Engineer: This site mixes acidic side chains, hydrophobic groups and strand backbone, so a binder has to cover the greasy parts without leaving polar groups buried and unpaired. The target is UPF0102 protein CMI26_00155 from an Opitutae bacterium, and the binder is a nanobody.

Target sequence: MALKSWLDQTLLQRFIESIYWRIIGLSNDANRAERGRYGEWLSCRFLKGKGYYVLFANWRNPKDRRDEIDLICKDKEVLVFVEVRARSTSSLVSGYDSLTPRKRRALLRACKSYLNQRKQRPKHFRLDIIEVDLPAGTEGKPEIFHHENIALFPHRFH

Starting nanobody: QVQLVESGGGLVQAGDSLRLACAASGITLSTASVGWFRQAPGKEREYIARIRYTDGSTYYADSVKGRYTISRDNAKNTAYLQMNSLKPEDTANYYCAAKPPTGNSEYGSFGAYWGQGTQVTVSS

A model of the two together, with the target as the first chain:
């Protein structure tokens, strides 16, 4: 089956990629898509190291594939939606004002869709942002900035 | 409680040097990325220098590259900005900022801690 074989090859490629990243790191000639996946992979490992339990990576709404959430995690009893921002610039405060109104609306819609598809709505949930600052090339180590509890949800939604 | 306090500003003449200091308490600067910003009257805040917490690598804006050097003294928990060959267009209020690897969203404080600034005035 061509689709099943393609899916198996894709899963194998992601597995090999993760092993390479664990041992070597990001390759010098990584394209934008690989840099984005690397940033998400680093974010996932960072959160696991903080004791988070990762429920989904790259969740898409089965009913509307425009709805995406980079990571969905648990921090103890709190459901945590995570937006990952990978960058290759040395901008100390660029993530400070990083969510456009359009992005906020898209995130809110996606998070609401996830919550409405649960048998039981989680009592406590929040949005976090992880910035991953990837230096140009492979010089220097990535910097990760975890911004907890970013305002997204209206008070009444809780 | 995190506090950043800039010092070392003042009035100097073109061609002079100054060293700004950013003393930190409540945060360990060696584990944070530290940056310097400046804002001239009527202008937007400019990001001018950074030292990264991961490996100590630096960034400089083109407007100051070659003239300014960022550093830190971990024993004193203080970051420095050495400014050489000062020009009248360097006149501004200078701010340090520190960004630790983990922080909370608090009202008005998204992602970085800021000092209150120190004025540098360069006369012709």
């Amino acid at each position: 089956m061509a689709l099943k074989s393609w899916l198996d090859q894709t899963l194998l490629q992601r597995f090999i990629e993760s092993i390479y990243w664990r041992i070597i790191g990001l390759s010098n000639d990584a394209n934008r898509a690989e840099r984005g996946r690397y940033g998400e992979w680093l974010s996932c490992r960072f959160l696991k190291g903080k004791g988070y339990y990762v429920l989904f990576a790259n969740w898409r709404n089965p009913k509307d594939r425009r709805d995406e959430i980079d990571l969905i995690c648990k921090d103890k009893e709190v459901l945590v939606f995570v937006e990952v921002r990978a960058r290759s610039t040395s901008s100390l405060v660029s993530g400070y004002d990083s969510l456009t109104p359009r992005k906020r609306r898209a995130l809110l819609r996606a998070c609401k869709s996830y919550l409405n598809q649960r048998k039981q709505r989680p009592k406590h949930f929040r949005l976090d942002i992880i910035e991953v600052d990837l230096p140009a090339g492979t010089e220097g180590k990535p910097e990760i900035f975890h911004h907890e509890n970013i305002a997204l949800f209206p008070h009444r939604f809780h | 409680q995190v506090q950043l306090v800039e010092s070392g500003g003042g009035l100097v003449q073109a061609g002079d040097s100054l060293r700004l200091a950013c003393a930190a308490s409540g945060i360990t600067l060696s584990t944070a990325s530290v940056g310097w910003f400046r804002q001239a009257p009527g202008k937007e805040r400019e990001y001018i220098a950074r030292i990264r917490y991961t490996d100590g690598s630096t960034y400089y804006a083109d407007s100051v590259k070659g003239r300014y050097t960022i550093s830190r003294d971990n024993a004193k928990n203080t970051a420095y900005l050495q400014m050489n060959s000062l020009k009248p267009e360097d006149t501004a209020n200078y701010y340090c900022a520190a960004k630790p690897p983990t922080g909370n969203s608090e009202y008005g404080s998204f992602g970085a801690y800021w000092g209150q600034g120190t004025q540098v005035t360069v006369s012709s």

Analyst: All structures and binding outcomes here are computed, not measured. Numbering runs sequentially along each chain, with no antibody scheme. Every swap is in the binder, and each variant is compared with the reference, the best design so far.

Engineer: In CDR1, S33 hydrogen-bonds to target E143 and rests against F145. How does S33L change binding?

Analyst: It leaves predicted binding about as is, so the start remains the reference. Leucine touches target L92 and F145 but loses the hydrogen bond, while binder R50 loses its salt bridges to target D133 and E143. Gains and losses may cancel.

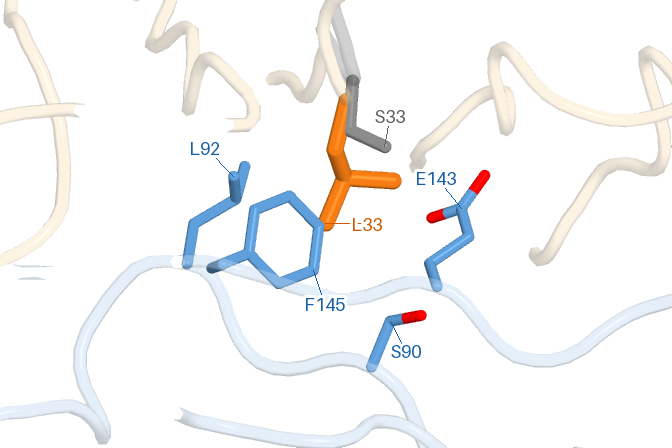
S33L beside target L92, E143 and F145, with the old side chain gray, the new one orange and target residues blue. Here and below, any dashes link polar atoms that lie close in one sampled model; some don't hold up in repeat predictions, and the text doesn't count them.

Engineer: Does S33H, replacing that same serine, make a stronger binder or a weaker one?

Analyst: A far weaker one, by prediction. No reliable bound arrangement emerges, though a rigid ring may fit poorly where serine or a flexible leucine can sit.

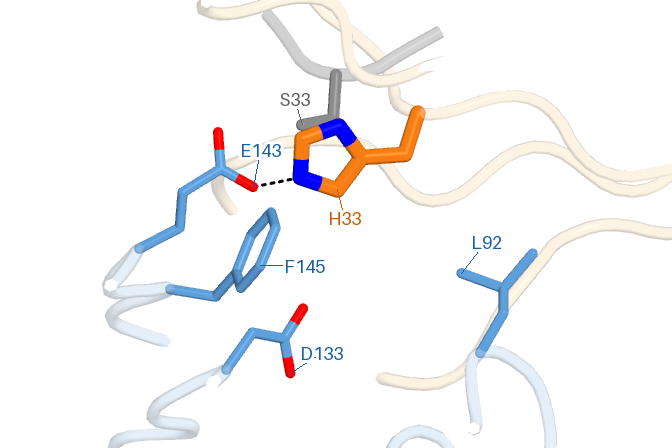
S33H with target L92, D133, E143 and F145.

Engineer: In CDR3, K99 forms a salt bridge with target E131, hydrogen-bonds to the L92 backbone and lies against L92 and F145. Should I worry about K99A?

Analyst: Yes, binding is predicted to worsen sharply. The variant's placement is uncertain, but alanine has neither lysine's charge nor its reach, which probably explains the loss.

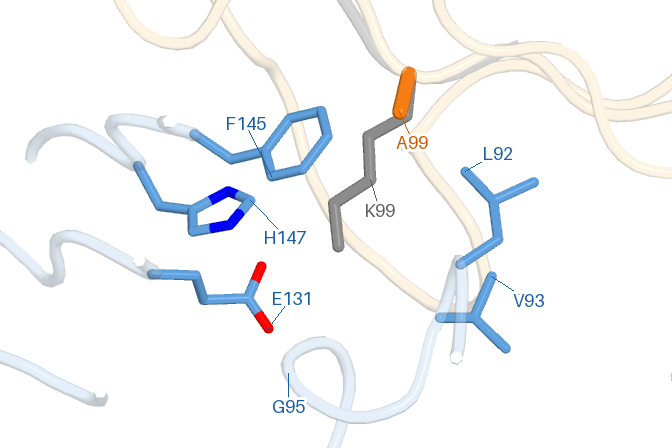
K99A overlaid on the reference pose, near target L92, E131 and F145.

Engineer: Binder D55 hydrogen-bonds to the backbone of target K141, Y59 touches target S90, P101 pairs backbones with target H146, and A112 has no steady partner. Is D55K/Y59R/P101E/A112V expected to enhance or reduce affinity?

Analyst: It is expected to reduce it greatly. With several charges changing at once and no dependable structure, no single swap can take the blame.

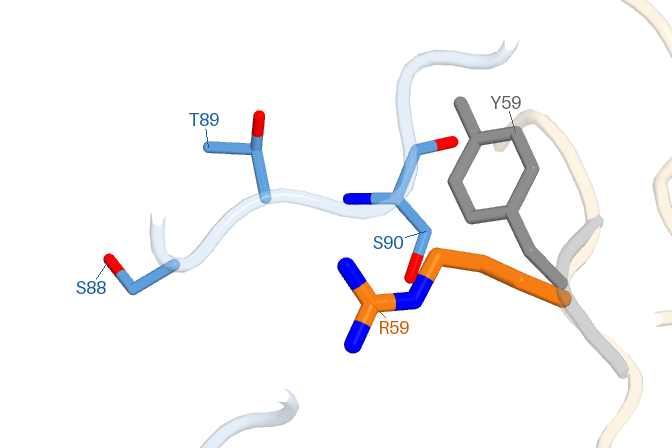
Y59R overlaid on the reference pose, near target S88, T89 and S90.

Engineer: Binder R52 bonds to target E143 and the D133 backbone, and Y53 contacts target E143, I144 and F145. Binder G103 pairs backbones with target H146 and E148, while G111 grazes target H147. What does R52S/Y53R/G103S/G111S do?

Analyst: It erodes predicted binding. The complex is too uncertain for contacts to explain why, and a losing group can still contain harmless swaps.

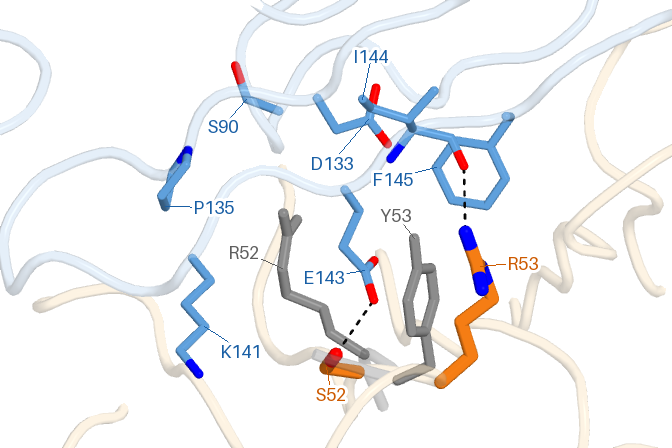
Y53R and R52S with target D133, E143, I144 and F145.

Engineer: D55G removes the CDR2 side chain that bonds to the backbone of target K141. Stronger or weaker than the reference?

Analyst: Weaker, in the prediction, with no settled binding geometry. Losing that bond or loosening the loop with glycine could be responsible.

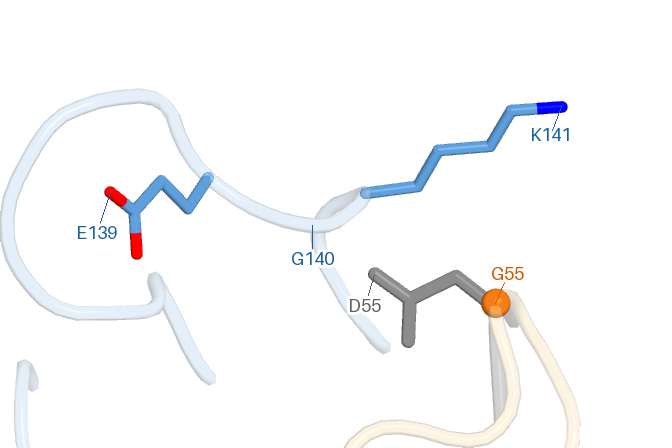
D55G overlaid on the reference pose, near target E139, G140 and K141.

Engineer: Binder R52 and Y53 both hold target E143, P100 brushes target F145, and G108 makes no lasting contact. Is R52M/Y53F/P100M/G108M cause for concern?

Analyst: Yes, binding is predicted to worsen, and the new contacts are unclear. CDR2 loses a charge and a hydroxyl while CDR3 gains bulk, and either might matter.

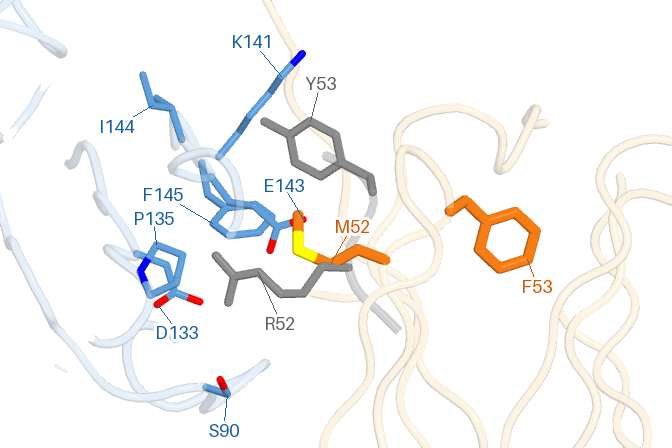
R52M and Y53F overlaid on the reference pose, near target D133, E143, I144 and F145.

Engineer: Binder T54 touches target E143 and bonds to it through its own backbone, and G103 pairs with target H146 and E148. Is T54S/G103S affinity-enhancing or affinity-reducing?

Analyst: It is expected to be enhancing, and becomes the reference. The backbone bonds persist, while S54 adds a hydrogen bond to target E143 and S103 adds one to target H147. Binder R50 loses its bridge to E143, but the well-placed hydroxyls may together outweigh that.

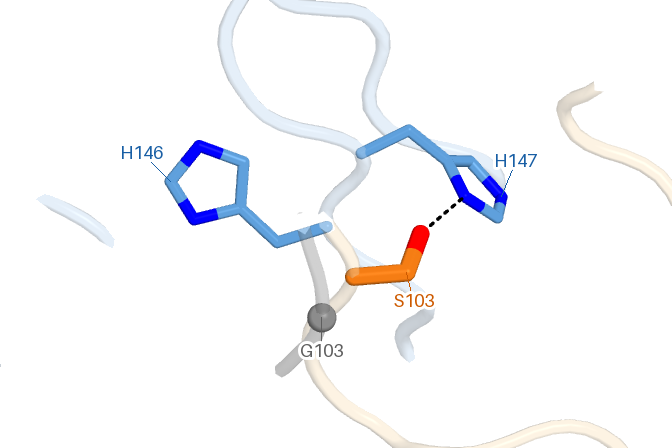
G103S with target H146 and H147.

Engineer: Binder Y53 lies against target E143 and F145, and F110 now nestles among target D97, S98, L99, I129, E131 and H147. How does Y53N/F110K change binding?

Analyst: It erodes modelled binding severely, leaving no trustworthy complex. Replacing both aromatic rings with polar groups probably costs packing, though their shares can't be separated.

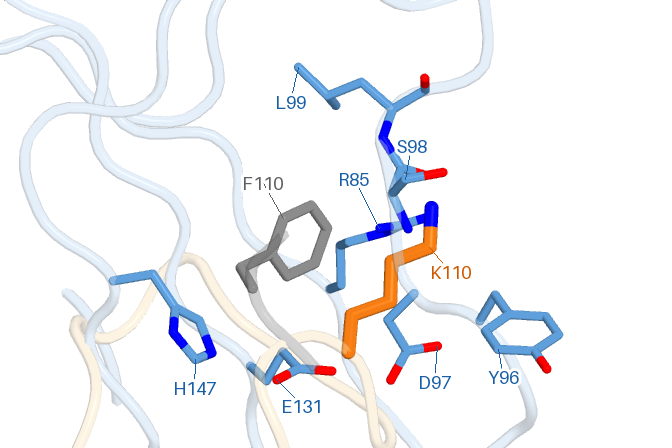
F110K overlaid on the reference pose, near target D97, S98, E131 and H147.

Engineer: Binder S33 and S54 hydrogen-bond to target E143, S57 skims target E139, and P101 pairs with target H146. Is the S33D/S54G/S57A/P101A variant stronger or weaker?

Analyst: Much weaker, as computed, and it can't be placed reliably. Aspartate might repel target E143, but the lost hydroxyls and proline are also suspects.

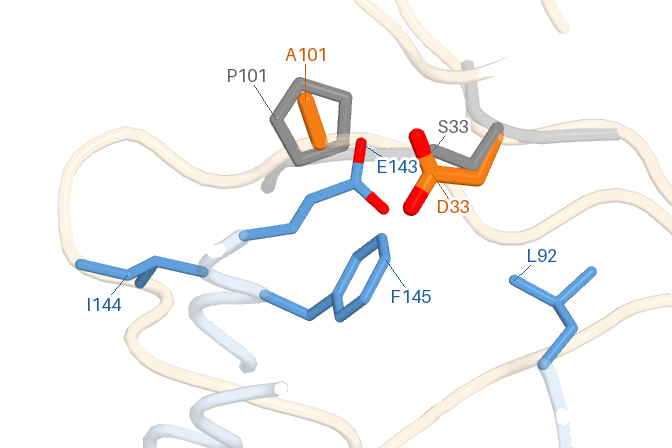
S33D and P101A overlaid on the reference pose, near target L92, E143 and F145.

Engineer: F110W changes the ring that sits against target I129, H147 and their neighbours. Should I worry?

Analyst: Yes, binding is predicted to worsen greatly. There is no convincing structure to inspect, but tryptophan may be too large, which would mean that shape matters as well as aromaticity.

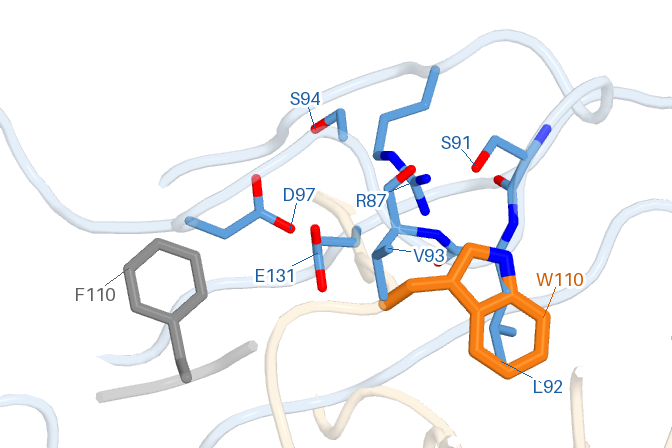
F110W overlaid on the reference pose, near target L92, V93, D97 and E131.

Engineer: Binder K99 bridges to target E131 and contacts L92 and F145, close to the positive charge of target R87. Would K99R raise or lower affinity?

Analyst: It is expected to lower it. Arginine bridges to target E131 and D133 and still touches F145, but loses both the packing and the backbone bond with L92. Since alanine also fares worse, this position seems to need lysine's geometry as well as its charge.

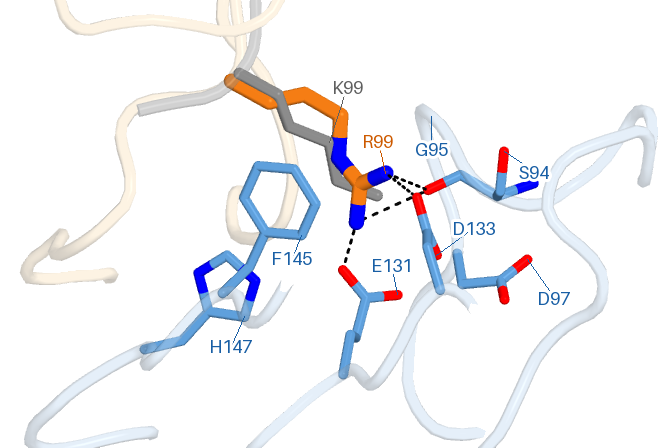
K99R with target E131, D133 and F145.

Engineer: Binder R52 now bonds to target E143 and the K141 backbone, and A97 just reaches target L92. Binder S105 pairs backbones with target E148, while E106 has no regular partner. What does R52S/A97L/S105A/E106T do?

Analyst: It boosts predicted binding, and all four swaps enter the reference. S52 touches target E143 without a salt bridge, L97 covers target L92 and V93, A105 meets target H147, and T106 stays unengaged. Better hydrophobic burial is a plausible reason, but no variant isolates it.

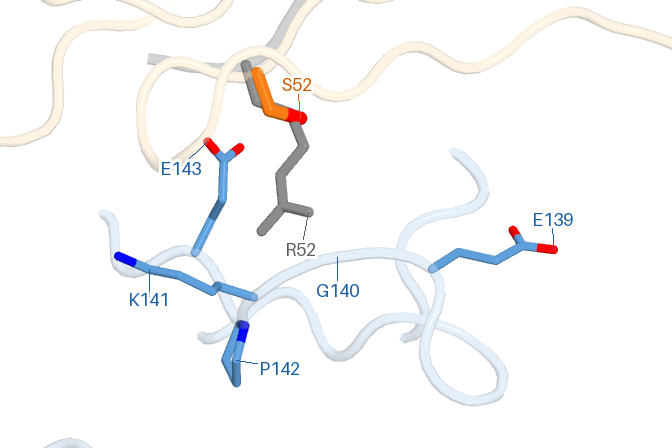
R52S with target K141, P142 and E143.

Engineer: In CDR3, N104 only grazes target E148. Does N104W make a stronger or weaker binder?

Analyst: Neither; it is predicted to bind about equally and isn't kept. Tryptophan leans on target N149, apparently adding little.

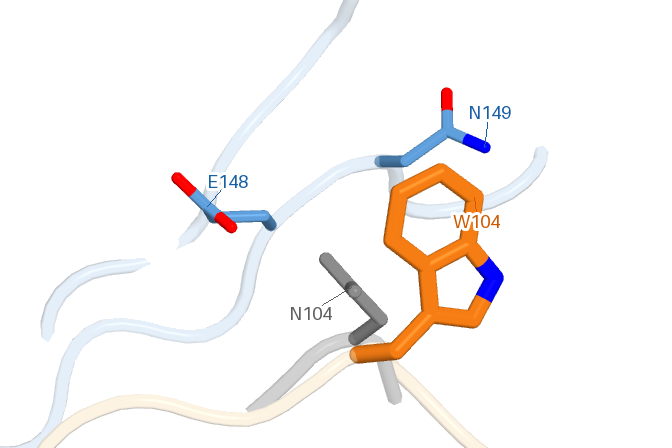
N104W with target E148 and N149.

Engineer: Binder R50 currently touches target L92 and bridges to D133 and E143, while F110 contacts target S98, I129, E131 and H147. Should R50E/F110D worry me?

Analyst: Yes, binding is predicted to fall steeply, with no clear bound geometry. Both swaps put acids near target acids, so repulsion is likely, on top of the lost ring.

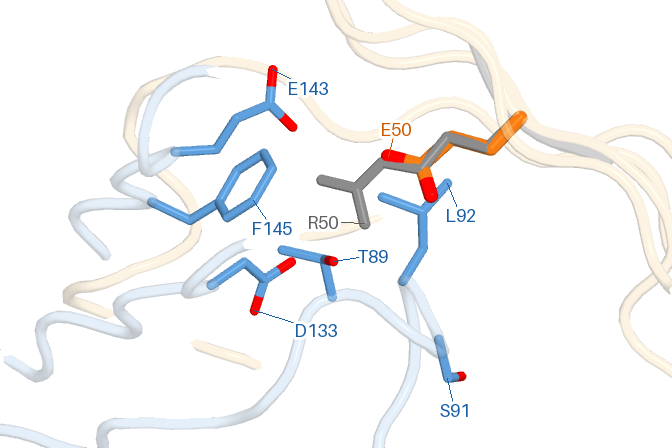
R50E overlaid on the reference pose, near target L92, D133 and E143.

Engineer: Binder G35 has only glancing contact with target L92. Is G35W expected to enhance or reduce affinity?

Analyst: It is expected to do neither, so the reference stands. Tryptophan reaches target L92 and F145, but binder R50 leaves L92, and binder Y47 shifts from target S90 and S91 to T89. The bulk seems merely to trade contacts.

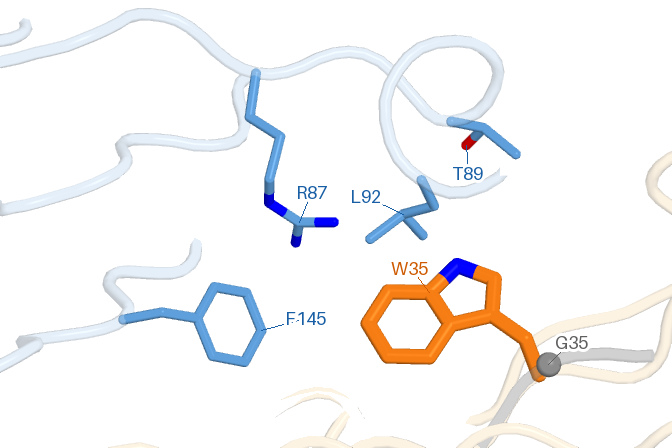
G35W with target T89, L92 and F145.

Engineer: In CDR2, S57 lightly brushes target G140. How does S57R change binding?

Analyst: It boosts predicted binding and is kept. Arginine lies along target E139, forming a salt bridge with its side chain and a hydrogen bond to its backbone. Its length and charge probably let it engage an acidic loop residue that serine hardly reaches.

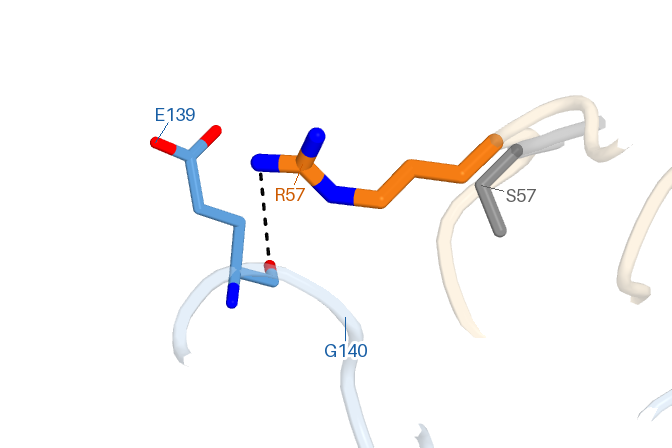
S57R with target E139 and G140.

Engineer: Which design comes out best overall?

Analyst: The one carrying R52S/T54S/S57R/A97L/G103S/S105A/E106T. It is predicted to bind far better than the start, with moderate confidence in the modelled interface.

Final nanobody: QVQLVESGGGLVQAGDSLRLACAASGITLSTASVGWFRQAPGKEREYIARISYSDGRTYYADSVKGRYTISRDNAKNTAYLQMNSLKPEDTANYYCLAKPPTSNATYGSFGAYWGQGTQVTVSS

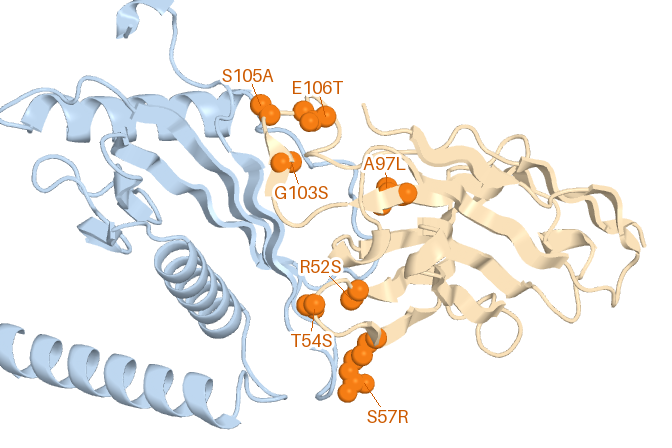
The whole final complex, with the target pale blue, the binder pale orange and side chains that differ from the start as orange spheres.

Engineer: So what does this target want from a binder?

Analyst: The predictions favor positive charges facing its acids: binder K99 at target E131, R50 at target D133 and E143, and R57 at target E139. Not every salt bridge is essential, since the one from binder R52 disappears in an improved variant.

They also favor small hydroxyl groups along the target strand, with binder S33 and S54 at E143 and binder S103 at H147, while the CDR3 backbone pairs with target H146 and E148. Hydrophobic cover comes from binder Y53 on target F145, L97 on target L92 and V93, and F110 by target I129 and H147. Several of these preferences rest on grouped swaps.

The predictions argue against alanine or arginine at binder position 99, histidine at 33, glycine at 55 and tryptophan at 110, and less directly against acids at 33, 50 or 110. Extra hydrophobic bulk at 33, 35 or 104 makes new contacts with no clear predicted gain.